Edits to a nanobody against an HNH endonuclease signature motif containing protein

The target is an HNH endonuclease signature motif containing protein from Pseudonocardiaceae, possibly only one domain of it, and the binder is a nanobody. Residues are numbered sequentially along each chain as shown, not by an antibody scheme.

Target sequence: MSQKTARALVYSRSAGVCERCGHQHATEWHHRKNRSQGGKWTAANGLHVCSQCHRWITEHPAKAATRGYVVRSWQSPLEVPVRLAWHGYVILDDIGGMTPALIDLGGAA

Starting nanobody sequence: DVQLQASGGGSVQAGGSLRLSCVASQNTPVIFPVGWYRQVPGSQRERVALIHGRGRYYAGSVEGRFTISRDNAKNSIYLQMNNLKPEDSAVYYCRAVHEPSYWGQGTQVTVSS

Predicted structure:
Amino acid sequence: MSQKTARALVYSRSAGVCERCGHQHATEWHHRKNRSQGGKWTAANGLHVCSQCHRWITEHPAKAATRGYVVRSWQSPLEVPVRLAWHGYVILDDIGGMTPALIDLGGAA
Amino acid sequence: DVQLQASGGGSVQAGGSLRLSCVASQNTPVIFPVGWYRQVPGSQRERVALIHGRGRYYAGSVEGRFTISRDNAKNSIYLQMNNLKPEDSAVYYCRAVHEPSYWGQGTQVTVSS
Repeated sequence: MSQKTARALVYSRSAGVCERCGHQHATEWHHRKNRSQGGKWTAANGLHVCSQCHRWITEHPAKAATRGYVVRSWQSPLEVPVRLAWHGYVILDDIGGMTPALIDLGGAA
Repeated sequence: DVQLQASGGGSVQAGGSLRLSCVASQNTPVIFPVGWYRQVPGSQRERVALIHGRGRYYAGSVEGRFTISRDNAKNSIYLQMNNLKPEDSAVYYCRAVHEPSYWGQGTQVTVSS
């Protein structure tokens, strides 16, 4: 999947709203799995976030991992749930979709 | 500063319909999600329906019975509720602002069997 295609899918998915906080314009791409660890330009590996949330993810890698914003080198972005602000925990796919994750039974937003 | 006014609640018998409306005090940016939530006393608020981008998302308990819609020309968000059940009784809230701490006032829906 090209960088252009991945950006288009993720930006359509976010509708321009930060996927972590839900109340700021999204301005930055975040790789859930780092490129240095084999992370690719795919819709499941991308998040569209505001600068404040991107900084939060960088500064809190353990908390970010428990919420799915960081994916470890041995995990797949297709299998690790992520907490999206308006959707709760979801599984992301590579065509710009999402499905509810079973672990998010009380997803408030 | 956007204010949201939810209305259209009331009492109906099971199987009935209601249409909830939520009017924003000024134009809201189209890109922000809009949604309906409900709360029964002693419980947390539950997301009932959401518009996000081109997607429409529903709680499993209301899928096929409820329809969320948006009329940008009227700054309005609607929830059409069909085939209502007693378990749908709750205070319904709308949310269309990017400030997550503001819920506005709700509208009571009471469904009797």

Every structure and every binding effect described here was computed, not measured, and would need to be confirmed by experiment.

The first mutant carried two edits, Tyr57 to His in the second binding loop (CDR2) and His98 to Ser in the third (CDR3). Upon these edits, the complex with the target was predicted to form much less readily, and the starting design remained the template. In the template, the binder's Tyr57 lay against target His87, while its His98 made only slight contact with target His23. The mutant gave no reliable placement on the target, so no new contacts can be described. Histidine is smaller than tyrosine and may have covered target His87 less well, but the two edits were made together and the loss cannot be assigned to either.

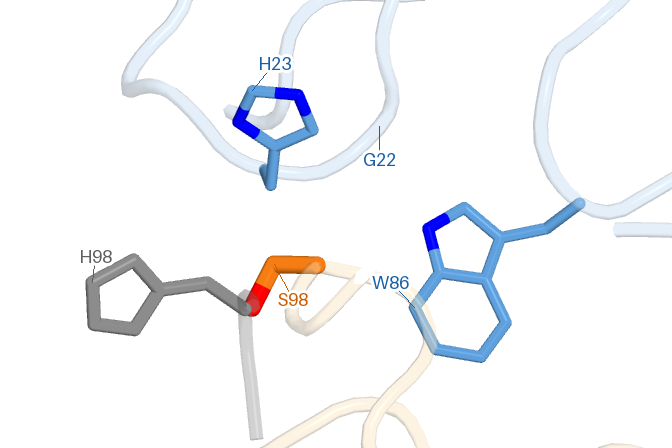
Close-up of the binder's His98 to Ser edit, laid onto the earlier design's pose, with the old side chain in gray, the new one in orange and target residues Gly22, His23 and Trp86 in blue. Here and below, any dashes link polar atoms that lie close in one sampled model; the text follows the consensus of the predictions, so the two can differ.

The second mutant combined Gly55 to Lys in CDR2 with Val97 to Ala in CDR3. For this variant, we would expect binding to be stronger than the template's, and both edits were carried forward. Residue 55 of the binder had no steady contact with the target either as glycine or as lysine. Val97 had lightly touched target Trp86; Ala97 touched Trp86, Gly22 and His23, still lightly. The binder's Phe32, in the first loop (CDR1), also came to rest on target His25. The smaller alanine may have let the loops settle closer to the target, although the contribution of Lys55 was not separated from it.

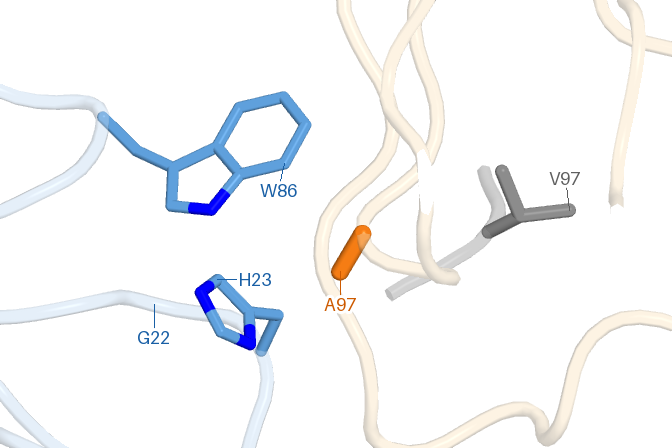
Close-up of the binder's Val97 to Ala edit, with target residues Gly22, His23 and Trp86.

The third mutant changed His52, in CDR2, to Leu. In the event of this edit, affinity for the target would probably decrease, and by a large margin; the template was kept. The side chain of His52 had hydrogen-bonded to the backbone of target Ser14 and to target His87, and had also lain against Ser14. With leucine, the model found no trustworthy pose. Leucine is similar in bulk but apolar, so it could not replace either hydrogen bond, which probably explains much of the loss.

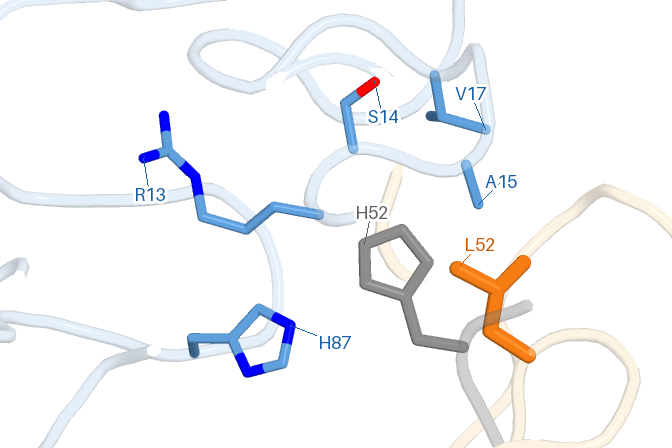
Close-up of the binder's His52 to Leu edit, laid onto the earlier design's pose, with target residues Arg13, Ser14, Ala15, Val17 and His87.

Consider next His52 to Ser, at the same CDR2 position. Relative to the template, the predicted affinity of this binder for the target was greatly lowered, and the edit was dropped. The contacts at stake were again those of the binder's His52 with target Ser14 and His87, and again the mutant could not be placed with confidence. Serine is polar and can form hydrogen bonds, but it is much shorter than histidine. It probably could not reach both partners, which suggests that polarity without size was not enough here.

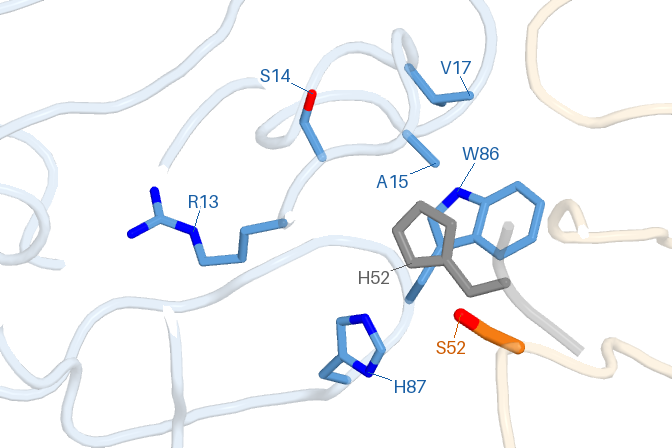
Close-up of the binder's His52 to Ser edit, with target residues Arg13, Ser14, Ala15, Val17, Trp86 and His87.

The fifth mutant changed Pro33, in CDR1, to Ala. Upon this edit, the complex with the target was predicted to form far less readily, and the template stood. Pro33 had rested against target Val17 and Trp86, two apolar neighbours, and the alanine mutant had no dependable pose. Alanine is also apolar but smaller, so the likeliest reason is that it left part of this surface uncovered.

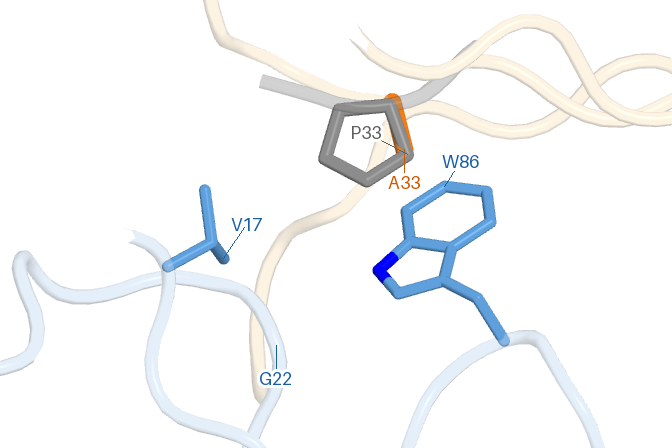
Close-up of the binder's Pro33 to Ala edit, laid onto the earlier design's pose, with target residues Val17, Gly22 and Trp86.

The sixth mutant paired Leu50 to Ala in CDR2 with Ala96 to Asn in CDR3. For this variant, we would expect binding to be far weaker than the template's, and neither edit was kept. The binder's Leu50 had lain against target Trp86 and His87, whereas its Ala96 had only grazed Trp86. No pose could be relied upon for the mutant. Cutting leucine back to alanine removes apolar bulk facing a large aromatic residue, a plausible cause of the loss, but the effect of Asn96 was not isolated.

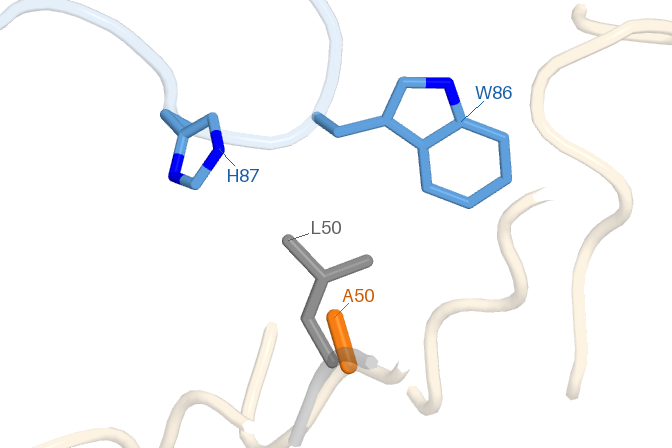
Close-up of the binder's Leu50 to Ala edit, laid onto the earlier design's pose, with target residues Trp86 and His87.

The seventh mutant changed Ala96 alone, to Gln. In the event of this edit, affinity for the target would probably stay about where it was, and the template was left unchanged. The binder's Ala96 made slight contact with target Trp86, and so did Gln96. The longer, polar side chain seems to have been accommodated without adding anything useful, as might be expected at the margin of an interface.

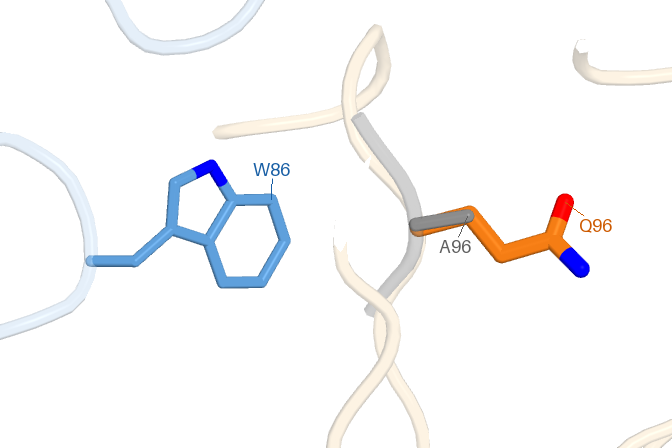
Close-up of the binder's Ala96 to Gln edit, with target residue Trp86.

Consider then Phe32 to His in CDR1, made together with Ala97 to Ile in CDR3. Relative to the template, the predicted affinity of this binder for the target was strongly lowered, and both edits were discarded. Phe32 had lain across target Val17, His23, Gln24 and His25, and Ala97 had lightly touched target Gly22, His23 and Trp86. The mutant had no convincing pose. Histidine is smaller and more polar than phenylalanine and may have covered this patch poorly, while isoleucine may have been too bulky for the space at position 97. The pair does not show which mattered more.

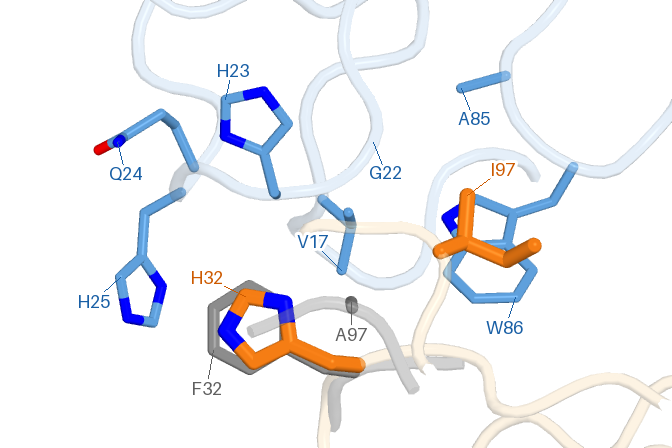
Close-up of the binder's Phe32 to His and Ala97 to Ile edits, laid onto the earlier design's pose, with target residues Val17, Gly22, His23, Gln24, His25, Ala85 and Trp86.

The ninth mutant changed Gly53, in CDR2, to Ala. Upon this edit, the complex with the target was predicted to form less readily, and glycine was retained. Gly53 had only brushed target Ala15; Ala53 brushed Ser12, Arg13 and Ala15 of the target. Meanwhile the binder's Phe32 lost its contacts with target His23 and Gln24. The added methyl group may have shifted the binder slightly, so that a few weak contacts were gained at the expense of better ones.

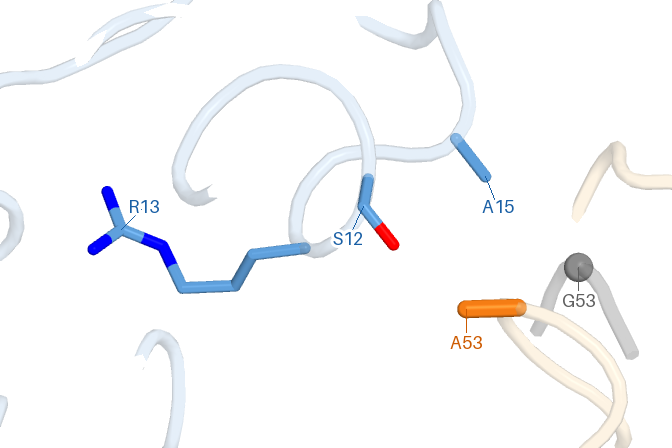
Close-up of the binder's Gly53 to Ala edit, with target residues Ser12, Arg13 and Ala15.

The tenth mutant changed Pro100, in CDR3, to Gly. For this variant, we would expect binding to be stronger than the template's, and the edit was carried forward alongside Lys55 and Ala97. Pro100 had made no steady contact with the target, whereas the backbone of Gly100 formed a hydrogen bond to target His23. The binder's Ala97 now also lay firmly against His23. Glycine is smaller and less rigid than proline, which may have let this stretch of the loop approach the target.

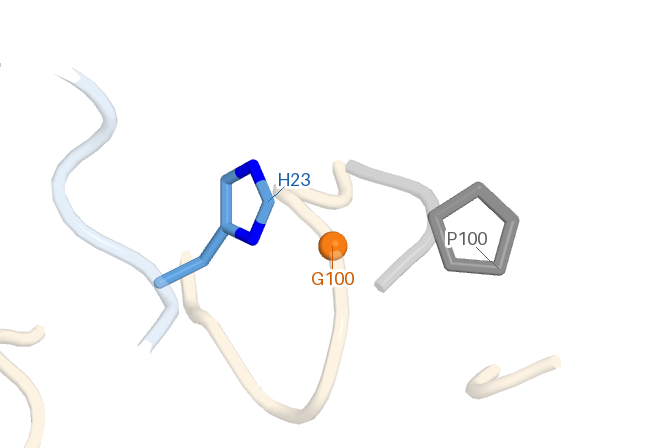
Close-up of the binder's Pro100 to Gly edit, with target residue His23.

The eleventh mutant returned to His52 to Leu, now on the template carrying Gly100. In the event of this edit, affinity for the target would probably decrease, though less drastically than when the same edit was made on the earlier template; histidine was kept. This time a pose was obtained. The binder's Leu52 lay against target Ala15 and Val17, but the hydrogen bonds of His52 to the Ser14 backbone and to His87 were gone, as was the contact of the binder's Ile31 with target Gly16. New apolar contact apparently did not make up for the lost polar ones.

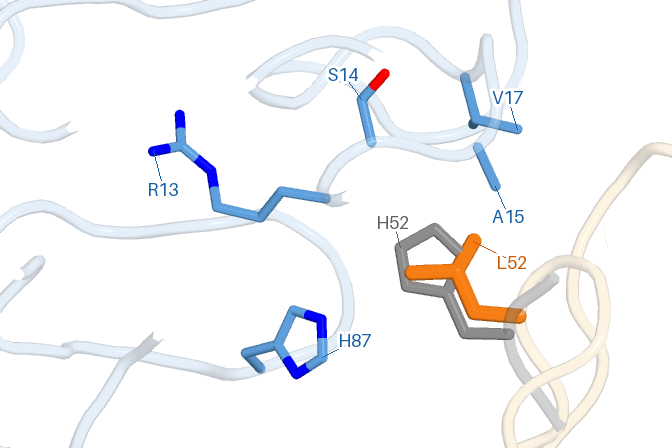
Close-up of the binder's His52 to Leu edit on the later template, with target residues Arg13, Ser14, Ala15, Val17 and His87.

Consider Val30 to Asn together with Phe32 to Leu, both in CDR1. Relative to the template, the predicted affinity of this binder for the target was greatly lowered, and neither edit was kept. Residue 30 of the binder had no steady contact before or after. Phe32 had covered target Val17, His23, Gln24 and His25, but Leu32 only skimmed Val17. The binder's Ile31 also lost target Gly16 and His25, while its His52 gained contact with His87. Leucine is apolar but lacks the broad aromatic ring, a likely contributor, although Asn30 may also have played a part.

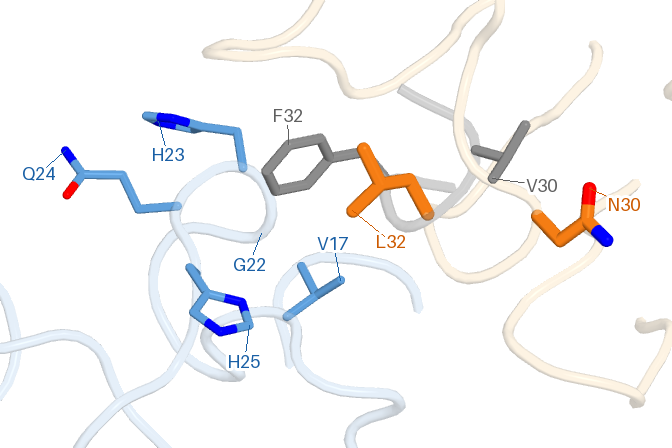
Close-up of the binder's Phe32 to Leu and Val30 to Asn edits, with target residues Val17, Gly22, His23, Gln24 and His25.

The thirteenth mutant changed Val34, at the end of CDR1, to Gln. Upon this edit, the complex with the target was predicted to form much less readily, and valine was retained. Both side chains touched target Trp86 only lightly, so the direct contact does not explain the result. The larger change was at the binder's His52, which lost its hydrogen bonds to target Ser14 and His87 and shifted onto Ala15. A longer, polar side chain at position 34 may have disturbed the neighbouring loops.

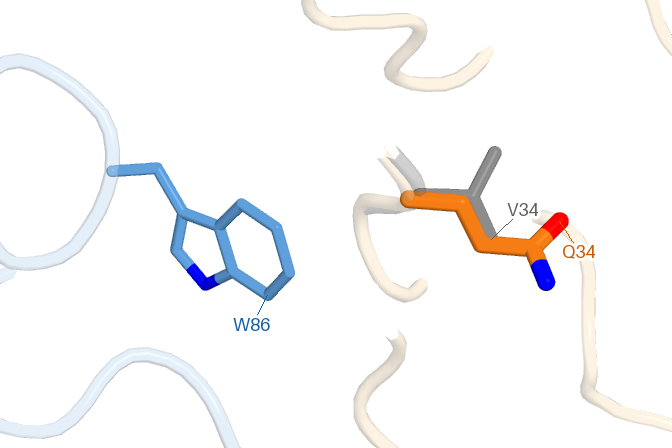
Close-up of the binder's Val34 to Gln edit, with target residue Trp86.

The fourteenth mutant combined Phe32 to Leu in CDR1 with Gly53 to Arg in CDR2. For this variant, we would expect binding to be far weaker than the template's, and the template was unchanged. At stake were the broad contact of the binder's Phe32 with target Val17, His23, Gln24 and His25, and the slight one of Gly53 with target Ala15. The model gave no firm placement. Losing the aromatic ring and adding a large, charged side chain could each have done harm, and this mutant does not separate them.

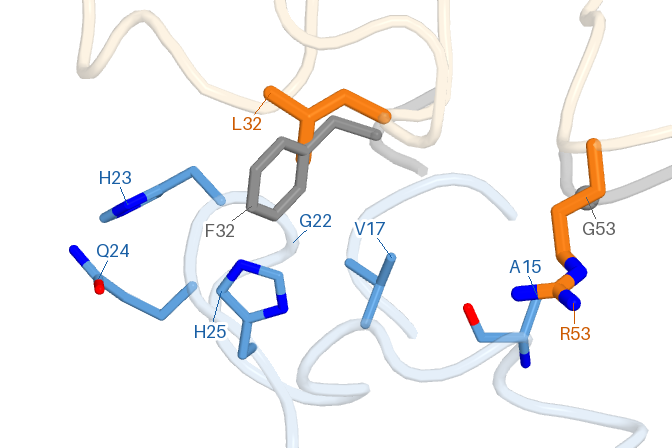
Close-up of the binder's Phe32 to Leu and Gly53 to Arg edits, laid onto the earlier design's pose, with target residues Ala15, Val17, Gly22, His23, Gln24 and His25.

The fifteenth mutant changed Tyr57, in CDR2, to Asn. In the event of this edit, affinity for the target would probably decrease, and tyrosine was kept. Tyr57 had lain against target His87, which Asn57 scarcely reached. Around it, the binder's Arg47 lost its hydrogen bond to the backbone of target Trp86, while the binder's Tyr37 gained one there, and Ile31 lost target Gly16. Asparagine is smaller and not aromatic, so it probably offered His87 too little surface.

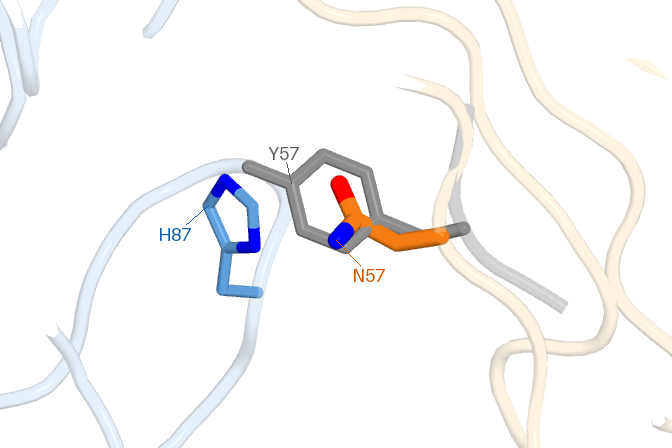
Close-up of the binder's Tyr57 to Asn edit, with target residue His87.

Consider, last, Phe32 to Leu on its own. Relative to the template, the predicted affinity of this binder for the target was greatly lowered, and phenylalanine stayed. No reliable pose was found to replace the contacts of the binder's Phe32 with target Val17, His23, Gln24 and His25. With no other edit present, the loss belongs to this substitution, and it suggests that apolar character alone does not suffice without the size and aromaticity of phenylalanine.

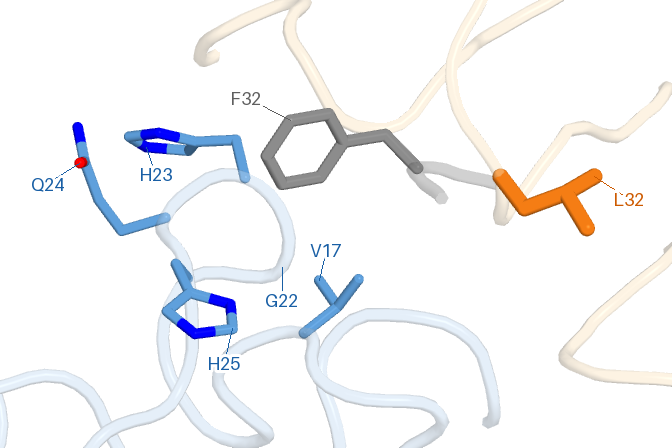
Close-up of the binder's Phe32 to Leu edit made alone, with target residues Val17, Gly22, His23, Gln24 and His25.

The best design was therefore the template that carried Gly55 to Lys, Val97 to Ala and Pro100 to Gly, and its binding was predicted to be far stronger than that of the starting nanobody.

Final nanobody sequence: DVQLQASGGGSVQAGGSLRLSCVASQNTPVIFPVGWYRQVPGSQRERVALIHGRKRYYAGSVEGRFTISRDNAKNSIYLQMNNLKPEDSAVYYCRAAHEGSYWGQGTQVTVSS

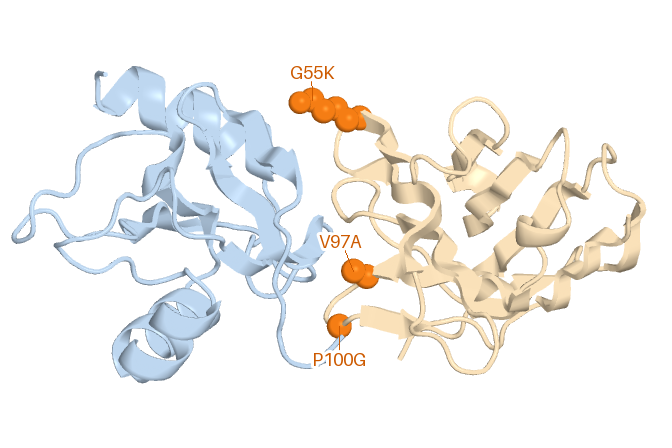
The whole final complex, with the target in pale blue, the binder in pale orange and the side chains that differ from the start shown as orange spheres.

Taken together, the predictions favor a binder that holds the target's Val17 and His23 to His25 loops, its Ser14 and its Trp86 to His87 stretch all at once. Position 32 of the binder wants a large, apolar, aromatic side chain; leucine failed there even alone. Position 33 favors proline over the smaller alanine, against target Val17 and Trp86. Position 52 wants a side chain both polar and long enough to hydrogen-bond to target Ser14 and His87, as histidine does and neither leucine nor serine did. Position 57 favors tyrosine against target His87. Leucine at position 50 probably matters for covering Trp86, though its loss was tested only beside another edit. Valine is preferred to glutamine at position 34, and glycine to alanine at position 53. In CDR3, glycine at position 100 is favored for its backbone hydrogen bond to target His23, and a small residue at position 97 appears to suit, with the doubt that it was never tested alone. Position 96 tolerated glutamine and offers little to gain. What the predictions advise against is trimming the side chains that cover Val17, Trp86 and His87, or trading the hydrogen bonds of His52 for apolar contact.